Tuning a minibinder against a PEP-CTERM protein

The target is a PEP-CTERM sorting domain-containing protein from Burkholderiales.

Target sequence: MTESPLLRGSAALLLFAASAATQATLITFDEHPYVPGPPGDEYAWYADPIGNRYDHLGVAIGDGYLRPPESDSTYTRSQFVLGGPSFSIRFTGTLPTYVSLSFTSPSPTLRSTVTASGPSFSAMADTGGFYWAGEELGLVETPFHQNTVASFHSATGIAQLDFDTFALSRNIGKIDNLYFGNVPAVPEPGSLALWAAGLGVLGAVARRQASRRS

Starting binder: MDGSGLPFKVEVLDFKVLSDDAVRVVLEDTVESLKSAHKVADRNDLELIIDVFKGKFILEYRRKQ

Predicted structure:
Amino acid sequence: MTESPLLRGSAALLLFAASAATQATLITFDEHPYVPGPPGDEYAWYADPIGNRYDHLGVAIGDGYLRPPESDSTYTRSQFVLGGPSFSIRFTGTLPTYVSLSFTSPSPTLRSTVTASGPSFSAMADTGGFYWAGEELGLVETPFHQNTVASFHSATGIAQLDFDTFALSRNIGKIDNLYFGNVPAVPEPGSLALWAAGLGVLGAVARRQASRRS
Amino acid sequence: MDGSGLPFKVEVLDFKVLSDDAVRVVLEDTVESLKSAHKVADRNDLELIIDVFKGKFILEYRRKQ
Repeated sequence: MTESPLLRGSAALLLFAASAATQATLITFDEHPYVPGPPGDEYAWYADPIGNRYDHLGVAIGDGYLRPPESDSTYTRSQFVLGGPSFSIRFTGTLPTYVSLSFTSPSPTLRSTVTASGPSFSAMADTGGFYWAGEELGLVETPFHQNTVASFHSATGIAQLDFDTFALSRNIGKIDNLYFGNVPAVPEPGSLALWAAGLGVLGAVARRQASRRS
Repeated sequence: MDGSGLPFKVEVLDFKVLSDDAVRVVLEDTVESLKSAHKVADRNDLELIIDVFKGKFILEYRRKQ
């Protein structure tokens, strides 16, 4: 009899909880106050480029612009990102296996897509909306007008999010609440992390018991 | 570039000459505006870039280079 069950259980739970707590990042885009552009151009949506402000978190955001809250939207009640024509999000550290974000078209009348890709993974989320198919066909509606959370999972990791609209649109999507890590995003993130920690501890204990004098 | 005579079938909310080769036109964000914006581009052989901002289409028409 060489082990203390309390000491083993306590150490395993503590280590698992610490690992879970450090393996998920949430960017609300409220971390840096919006800086308005010079007065005079009310249509200057591109005044505050994100640049490298989030690189230290293992994510590089290309062609993204910080925006103040929109007073007439329940979706963009806090600061958010408006994507430009080359908008992309690239994960530069350890690749997350779970990524989620709030994603919407810049307009209820325009279709936008986000594609998550990784070493052996590709999946797409689509807002629905209209696109121009030339003068003969006119506007074509696709299903699913969405103001939704896009969620992606890949055990091999997710390296990049790419955004697209019709070729004629420069701002291609609104995003907020970018979550990435190795723990699933949930409405109550602490609850799921705690359940994962509990399952991990149970698994470790079961393996040790299985090797008793077994 | 003089785009003030472009034949929109919807109300033009604002208009601005950006350069010799480009104009900005602002329309309300509606299906009818989107259709009119594309038809104007196609029928006048213009490049069209659409920004969406504050519930409006901010259209940029450019001569094809």

Every structure here, and every gain, loss or tie, is a computational estimate rather than a measurement.

Q: What is the expected effect on binding of histidine in place of the binder's Arg24, threonine in place of Arg43 and arginine in place of Val52?

A: It is expected to weaken. No reliable pose emerges. Arg24 normally pairs with target Asp41, Arg43 with target Glu135, and Val52 rests on target Pro106 and Ser107. Losing salt bridges or burying a charge could each be responsible.

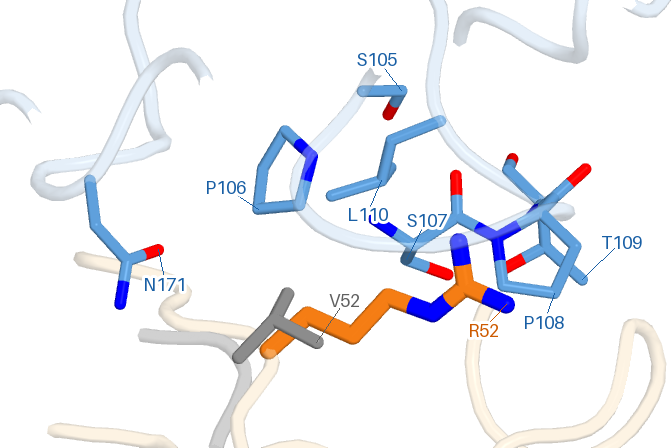
Arginine in place of Val52, overlaid on the earlier pose near target Pro106 and Ser107, with the old side chain gray, the new orange and the target blue. Throughout, dashed lines are the polar contacts of just the one model drawn; the text follows the consensus of the predictions, so the two can differ.

Q: Which way does affinity shift with arginine in place of Leu48, threonine in place of Val52 and tyrosine in place of Lys54?

A: Likely downward, with no dependable pose. Leu48 and Lys54 only graze the target, so added polarity at the well-packed position 52 is one suspect.

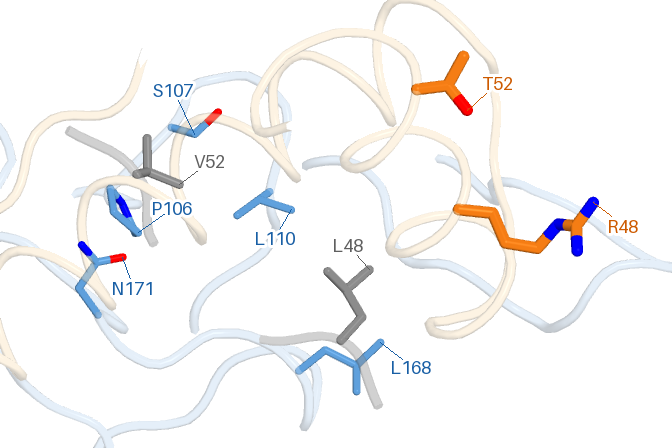
Threonine in place of Val52 and arginine in place of Leu48, overlaid on the earlier pose near target Pro106 and Leu168.

Q: Tighter or looser with lysine in place of Arg24, proline in place of Val31, aspartate in place of Ser36 and threonine in place of Ile50?

A: Neither, by prediction, so the start remains the working design. Thr50 adds hydrogen bonding to the target's Ala167 and Ser169 backbone, and Pro31 keeps the contact with target Phe130. Lys24 switches to target Glu42 and leaves target Tyr43. Gains and losses may cancel.

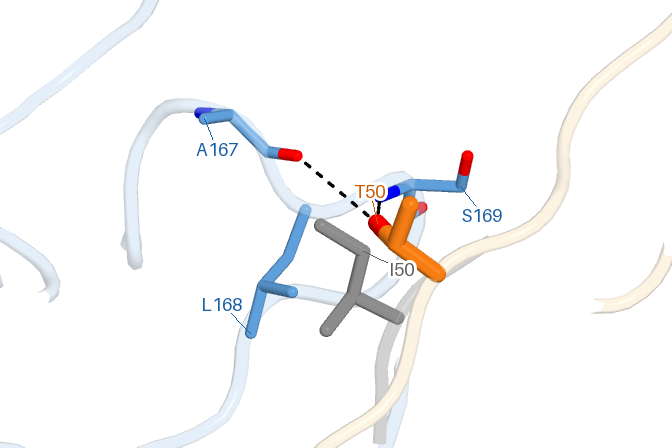
Threonine in place of Ile50, beside target Ala167, Leu168 and Ser169.

Q: Are glutamate in place of Lys35 and valine in place of Lys54 likely to harm binding?

A: No, they are likely neutral, and neither is kept. Glu35 settles against target Leu139, while position 54 stays peripheral. Neither lysine seems essential.

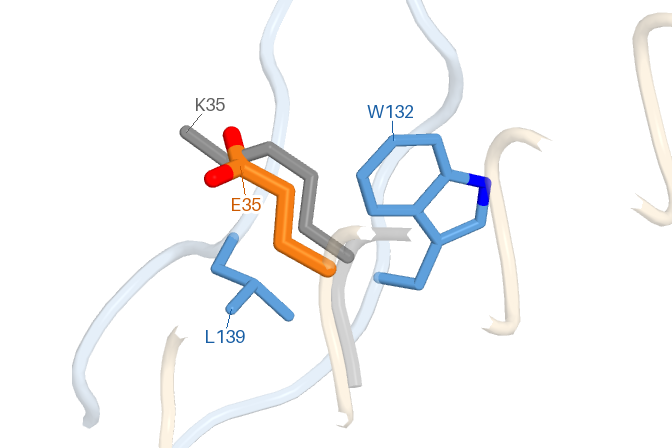
Glutamate in place of Lys35, near target Trp132 and Leu139.

Q: What should we expect from serine in place of Thr30, threonine in place of Ile50, phenylalanine in place of Val52 and alanine in place of Phe57?

A: Much stronger predicted binding, making this the working design. Phe52 keeps valine's contacts and also reaches target Leu110, which Ala57 no longer touches. The ring may fill vacated space, though no substitution can be credited alone.

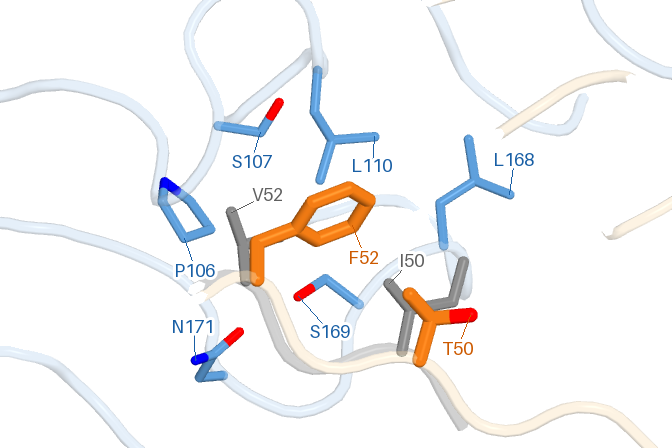
Phenylalanine in place of Val52 and threonine in place of Ile50, near target Pro106, Leu110 and Ser169.

Q: Predict the shift in affinity with glutamate in place of both Asp29 and Ile58.

A: Likely far downward, and the pose becomes uncertain. Asp29 hydrogen-bonds to target Ser107, and Ile58 lies against target Tyr43. Glutamate may be too long for the first role and too polar for the second.

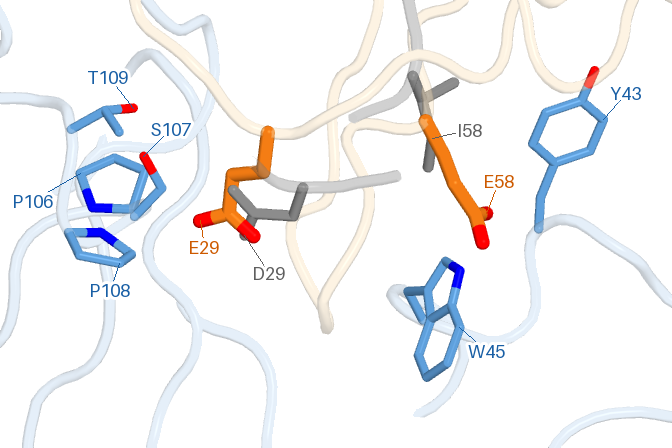
Glutamate in place of Asp29 and Ile58, with target Ser107 and Tyr43.

Q: Tighter or looser with proline in place of Val31, serine in place of Lys35, valine in place of Phe52 and proline in place of Phe53?

A: Much looser, the prediction says, with no credible pose. Phe53 sits against target Tyr43, Trp45 and Arg67. Proline removes that ring and may distort the strand, while Val52 lacks the neighbouring ring's reach.

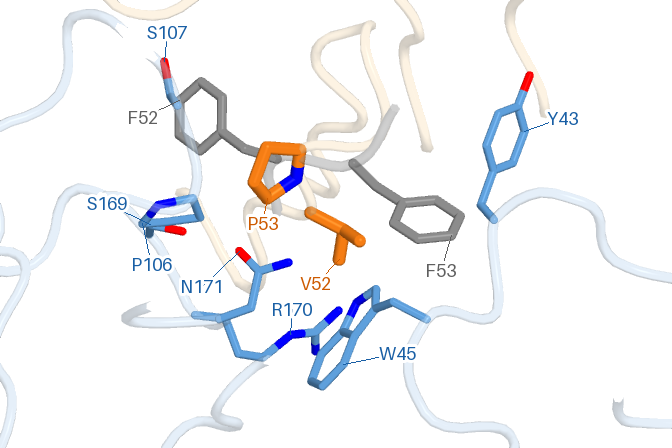
Valine in place of Phe52 and proline in place of Phe53, overlaid on the earlier pose near target Pro106, Tyr43 and Trp45.

Q: Is harm likely from lysine in place of Val31, serine in place of Lys35, tyrosine in place of Lys54 and threonine in place of Glu60?

A: Yes, severe harm is predicted, and no pose is trustworthy. Plausible causes are a charge where Val31 meets target Phe130 and the loss of Glu60's salt bridge to target Arg170.

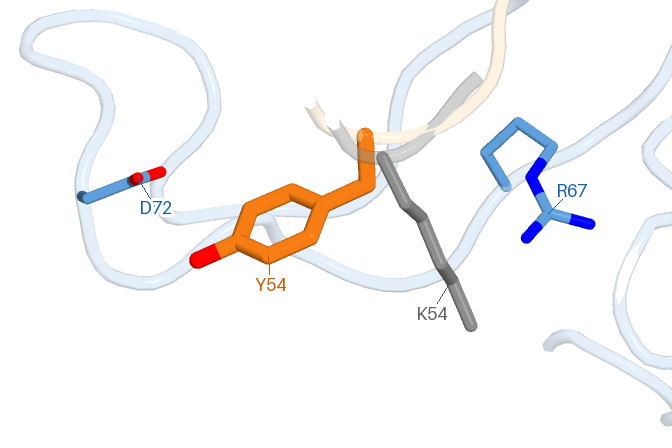
Tyrosine in place of Lys54, overlaid on the earlier pose near target Arg67 and Asp72.

Q: How should binding respond to aspartate in place of Lys9 and threonine in place of Ser30?

A: It is expected to strengthen greatly, and both join the working design. Position 9 has no lasting contact either way, and Thr30 only brushes target Thr109. The binder's His38 and Lys39 now lie against target Trp132, but the contacts do not readily explain so large a gain.

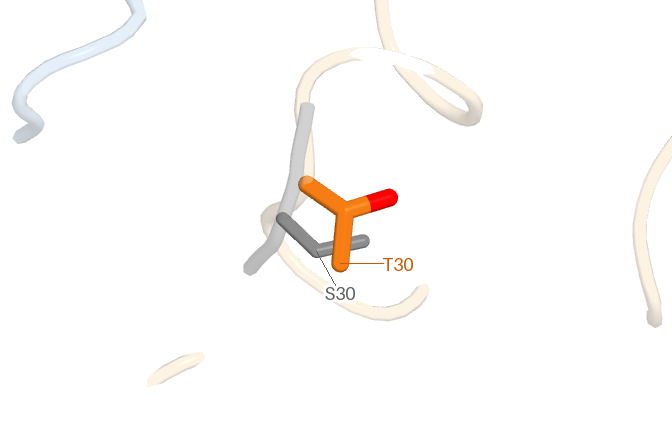
Threonine in place of Ser30, with no target residue near enough to draw.

Q: Where does affinity go with phenylalanine in place of both Asp14 and Arg24, serine in place of Phe52 and methionine in place of Phe53?

A: Likely far down, without a convincing pose. Arg24's bridge to target Asp41 is removed, along with two rings that cover target Pro106, Leu110, Tyr43 and Trp45. Serine and methionine probably cannot replace that packing.

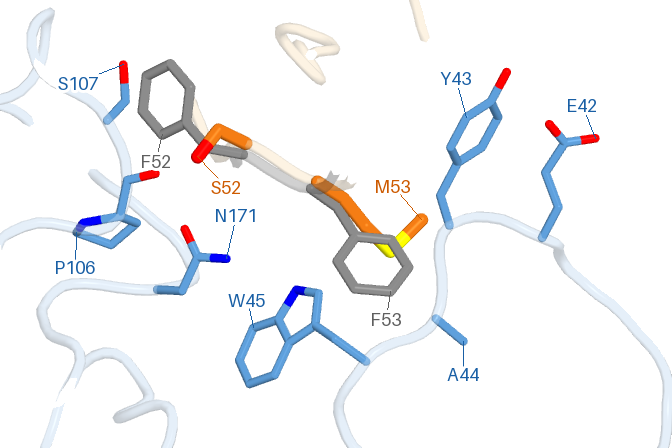
Serine in place of Phe52 and methionine in place of Phe53, overlaid on the earlier pose near target Pro106 and Trp45.

Q: Tighter or looser with arginine in place of Lys35, glutamate in place of Arg43 and glycine in place of Glu47?

A: Much looser, as modelled. Arg35 still meets target Leu139, but charge reversal at 43 ends the salt bridge to target Glu135, and Gly47 gives up contact with target Leu168. Glycine may also loosen the strand.

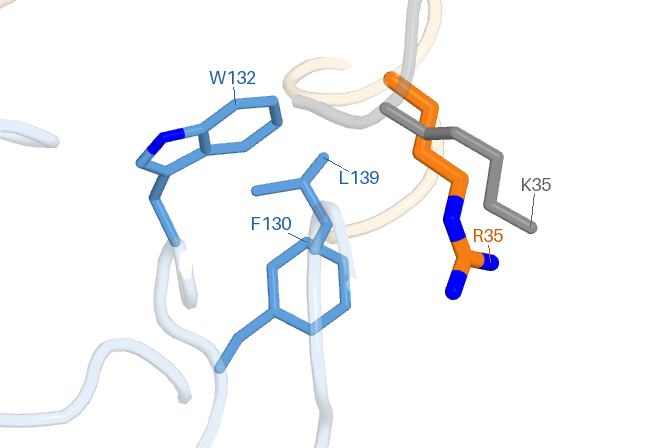
Arginine in place of Lys35, near target Phe130, Trp132 and Leu139.

Q: Is binding likely to suffer with serine in place of Asp29, glutamine in place of Arg43, isoleucine in place of Phe53 and serine in place of Arg62?

A: Yes, likely badly, and the pose is unresolved. Asp29's hydrogen bonds to target Ser107 and Thr109, Arg43's salt bridge and Phe53's aromatic packing are all at stake. Removing Arg62's repulsion with target Arg170 apparently cannot compensate.

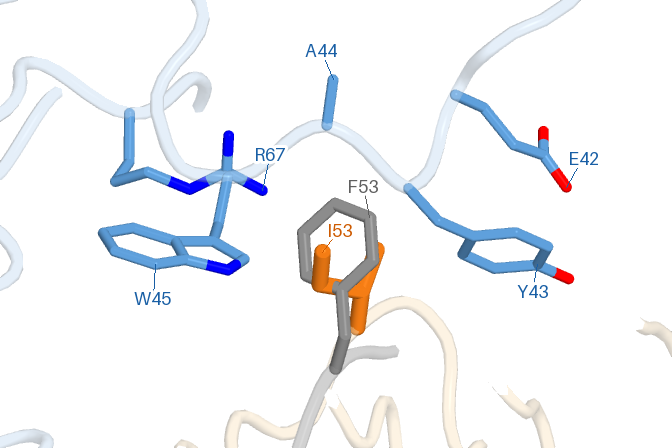
Isoleucine in place of Phe53, near target Tyr43, Trp45 and Arg67.

Q: What is the expected effect of tryptophan in place of His38, valine in place of Phe52 and phenylalanine in place of Ala57?

A: Stronger predicted binding, and all three enter the working design. The pose shifts: Trp38 lies on target Phe166, whereas histidine met target Trp132. Phe57 takes over target Leu110, and both it and Val52 reach target Leu168. One ring at either 52 or 57 may suffice to cover Leu110.

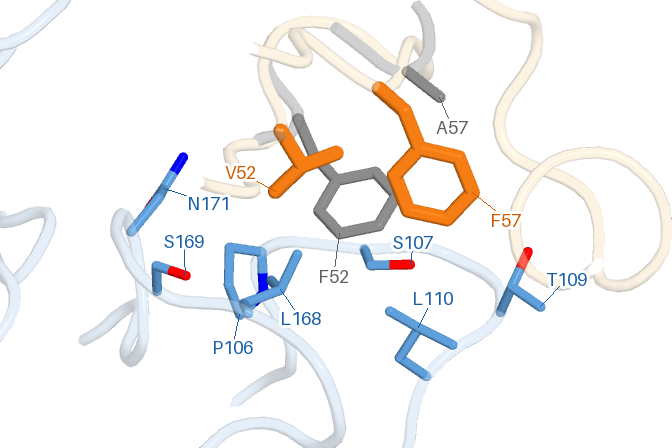
Valine in place of Phe52 and phenylalanine in place of Ala57, near target Pro106, Leu110 and Leu168.

Q: Which way does affinity move with arginine in place of Leu34 and leucine in place of Glu60?

A: Likely sharply downward, with no reliable pose. Leu34 sits on target Ala167, probably a poor site for a charge, and leucine cannot reproduce Glu60's pairing with target Arg170.

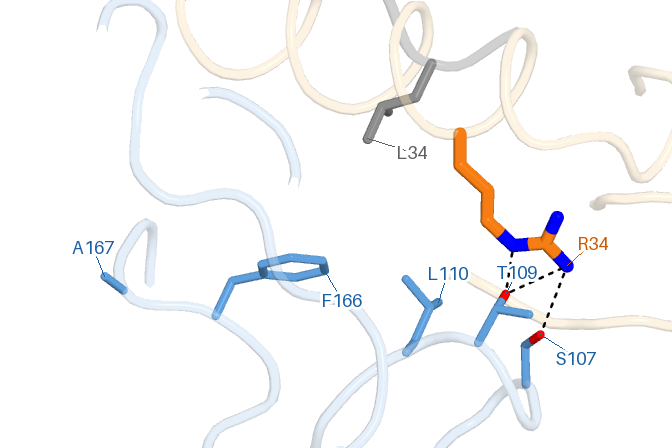
Arginine in place of Leu34, near target Leu110, Phe166 and Ala167.

Q: Tighter or looser with glutamate in place of Val26, methionine in place of Leu48 and leucine in place of Asp51?

A: Predicted to be much looser. Glu26 trades packing on target Tyr43 for a hydrogen bond, but brings its charge near target Glu42. Leu51 loses the hydrogen bond to target Trp45, and the binder's Arg24 parts from target Asp41. Position 48 remains marginal.

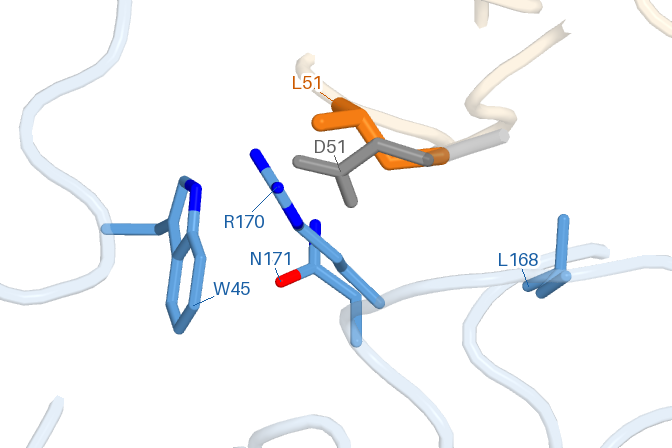
Leucine in place of Asp51, near target Trp45 and Arg170.

Q: Is harm likely from isoleucine in place of Leu18, asparagine in place of Thr30, histidine in place of Trp38 and isoleucine in place of Thr50?

A: Yes, the predicted loss is large. The pose shifts, and His38 meets target Leu139 instead of Phe166. Ile50 keeps its backbone pairing with target Arg170 but, lacking a hydroxyl, drops the hydrogen bonds to target Ala167 and Ser169. These losses probably matter most, since positions 18 and 30 make little contact.

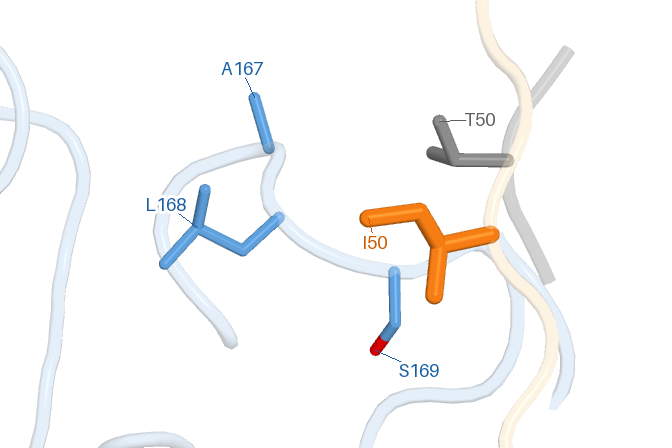
Isoleucine in place of Thr50, beside target Ala167, Leu168 and Ser169.

Q: What should we expect from threonine in place of both Leu34 and Ile49?

A: Much weaker predicted binding, with no dependable pose. Leu34 packs against target Ala167 and Ile49 against target Arg170. Smaller, more polar threonine probably fills both sites poorly.

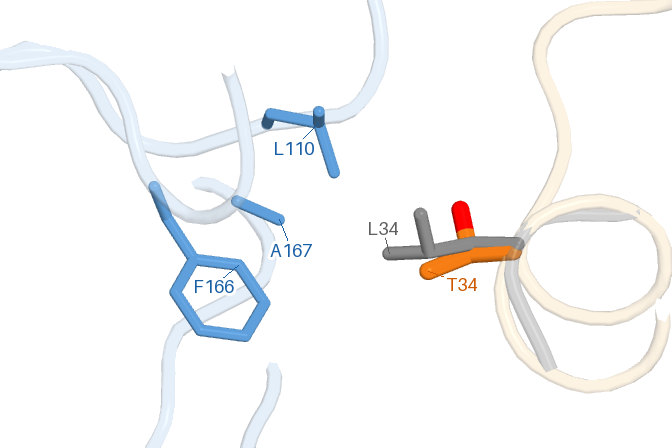
Threonine in place of Leu34, overlaid on the earlier pose near target Leu110, Phe166 and Ala167.

The best design comes from step 13 and is predicted to bind far better than the start. Its net substitutions are aspartate in place of Lys9, tryptophan in place of His38 and threonine in place of Ile50.

Final binder: MDGSGLPFDVEVLDFKVLSDDAVRVVLEDTVESLKSAWKVADRNDLELITDVFKGKFILEYRRKQ

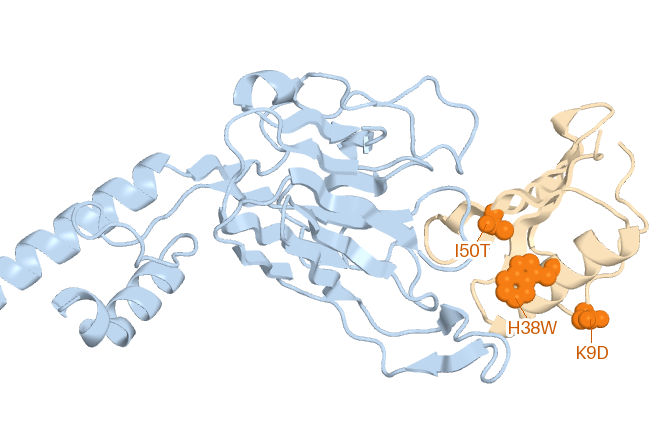
The final complex, with the target pale blue, the binder pale orange and side chains that differ from the start as orange spheres.

The predictions favor a binder strand spanning positions 49 to 53: hydrophobic Ile49 on target Arg170, Thr50 hydrogen-bonding along target residues 167 to 170, Asp51 bonding to target Trp45, nonpolar position 52 on target Pro106, and aromatic Phe53 against target Tyr43, Trp45 and Arg67. Around it, they favor a ring covering target Leu110, Trp38 on target Phe166, and nonpolar side chains at 26, 31, 34 and 58. Arg24, Asp29 and Glu60 supply polar partners for target Asp41, Ser107 and Arg170, respectively.

They disfavor charged or polar residues at those nonpolar sites, losing the ring at 53, and removing Glu60's charge. Because every step combines substitutions, each single-position preference remains an inference.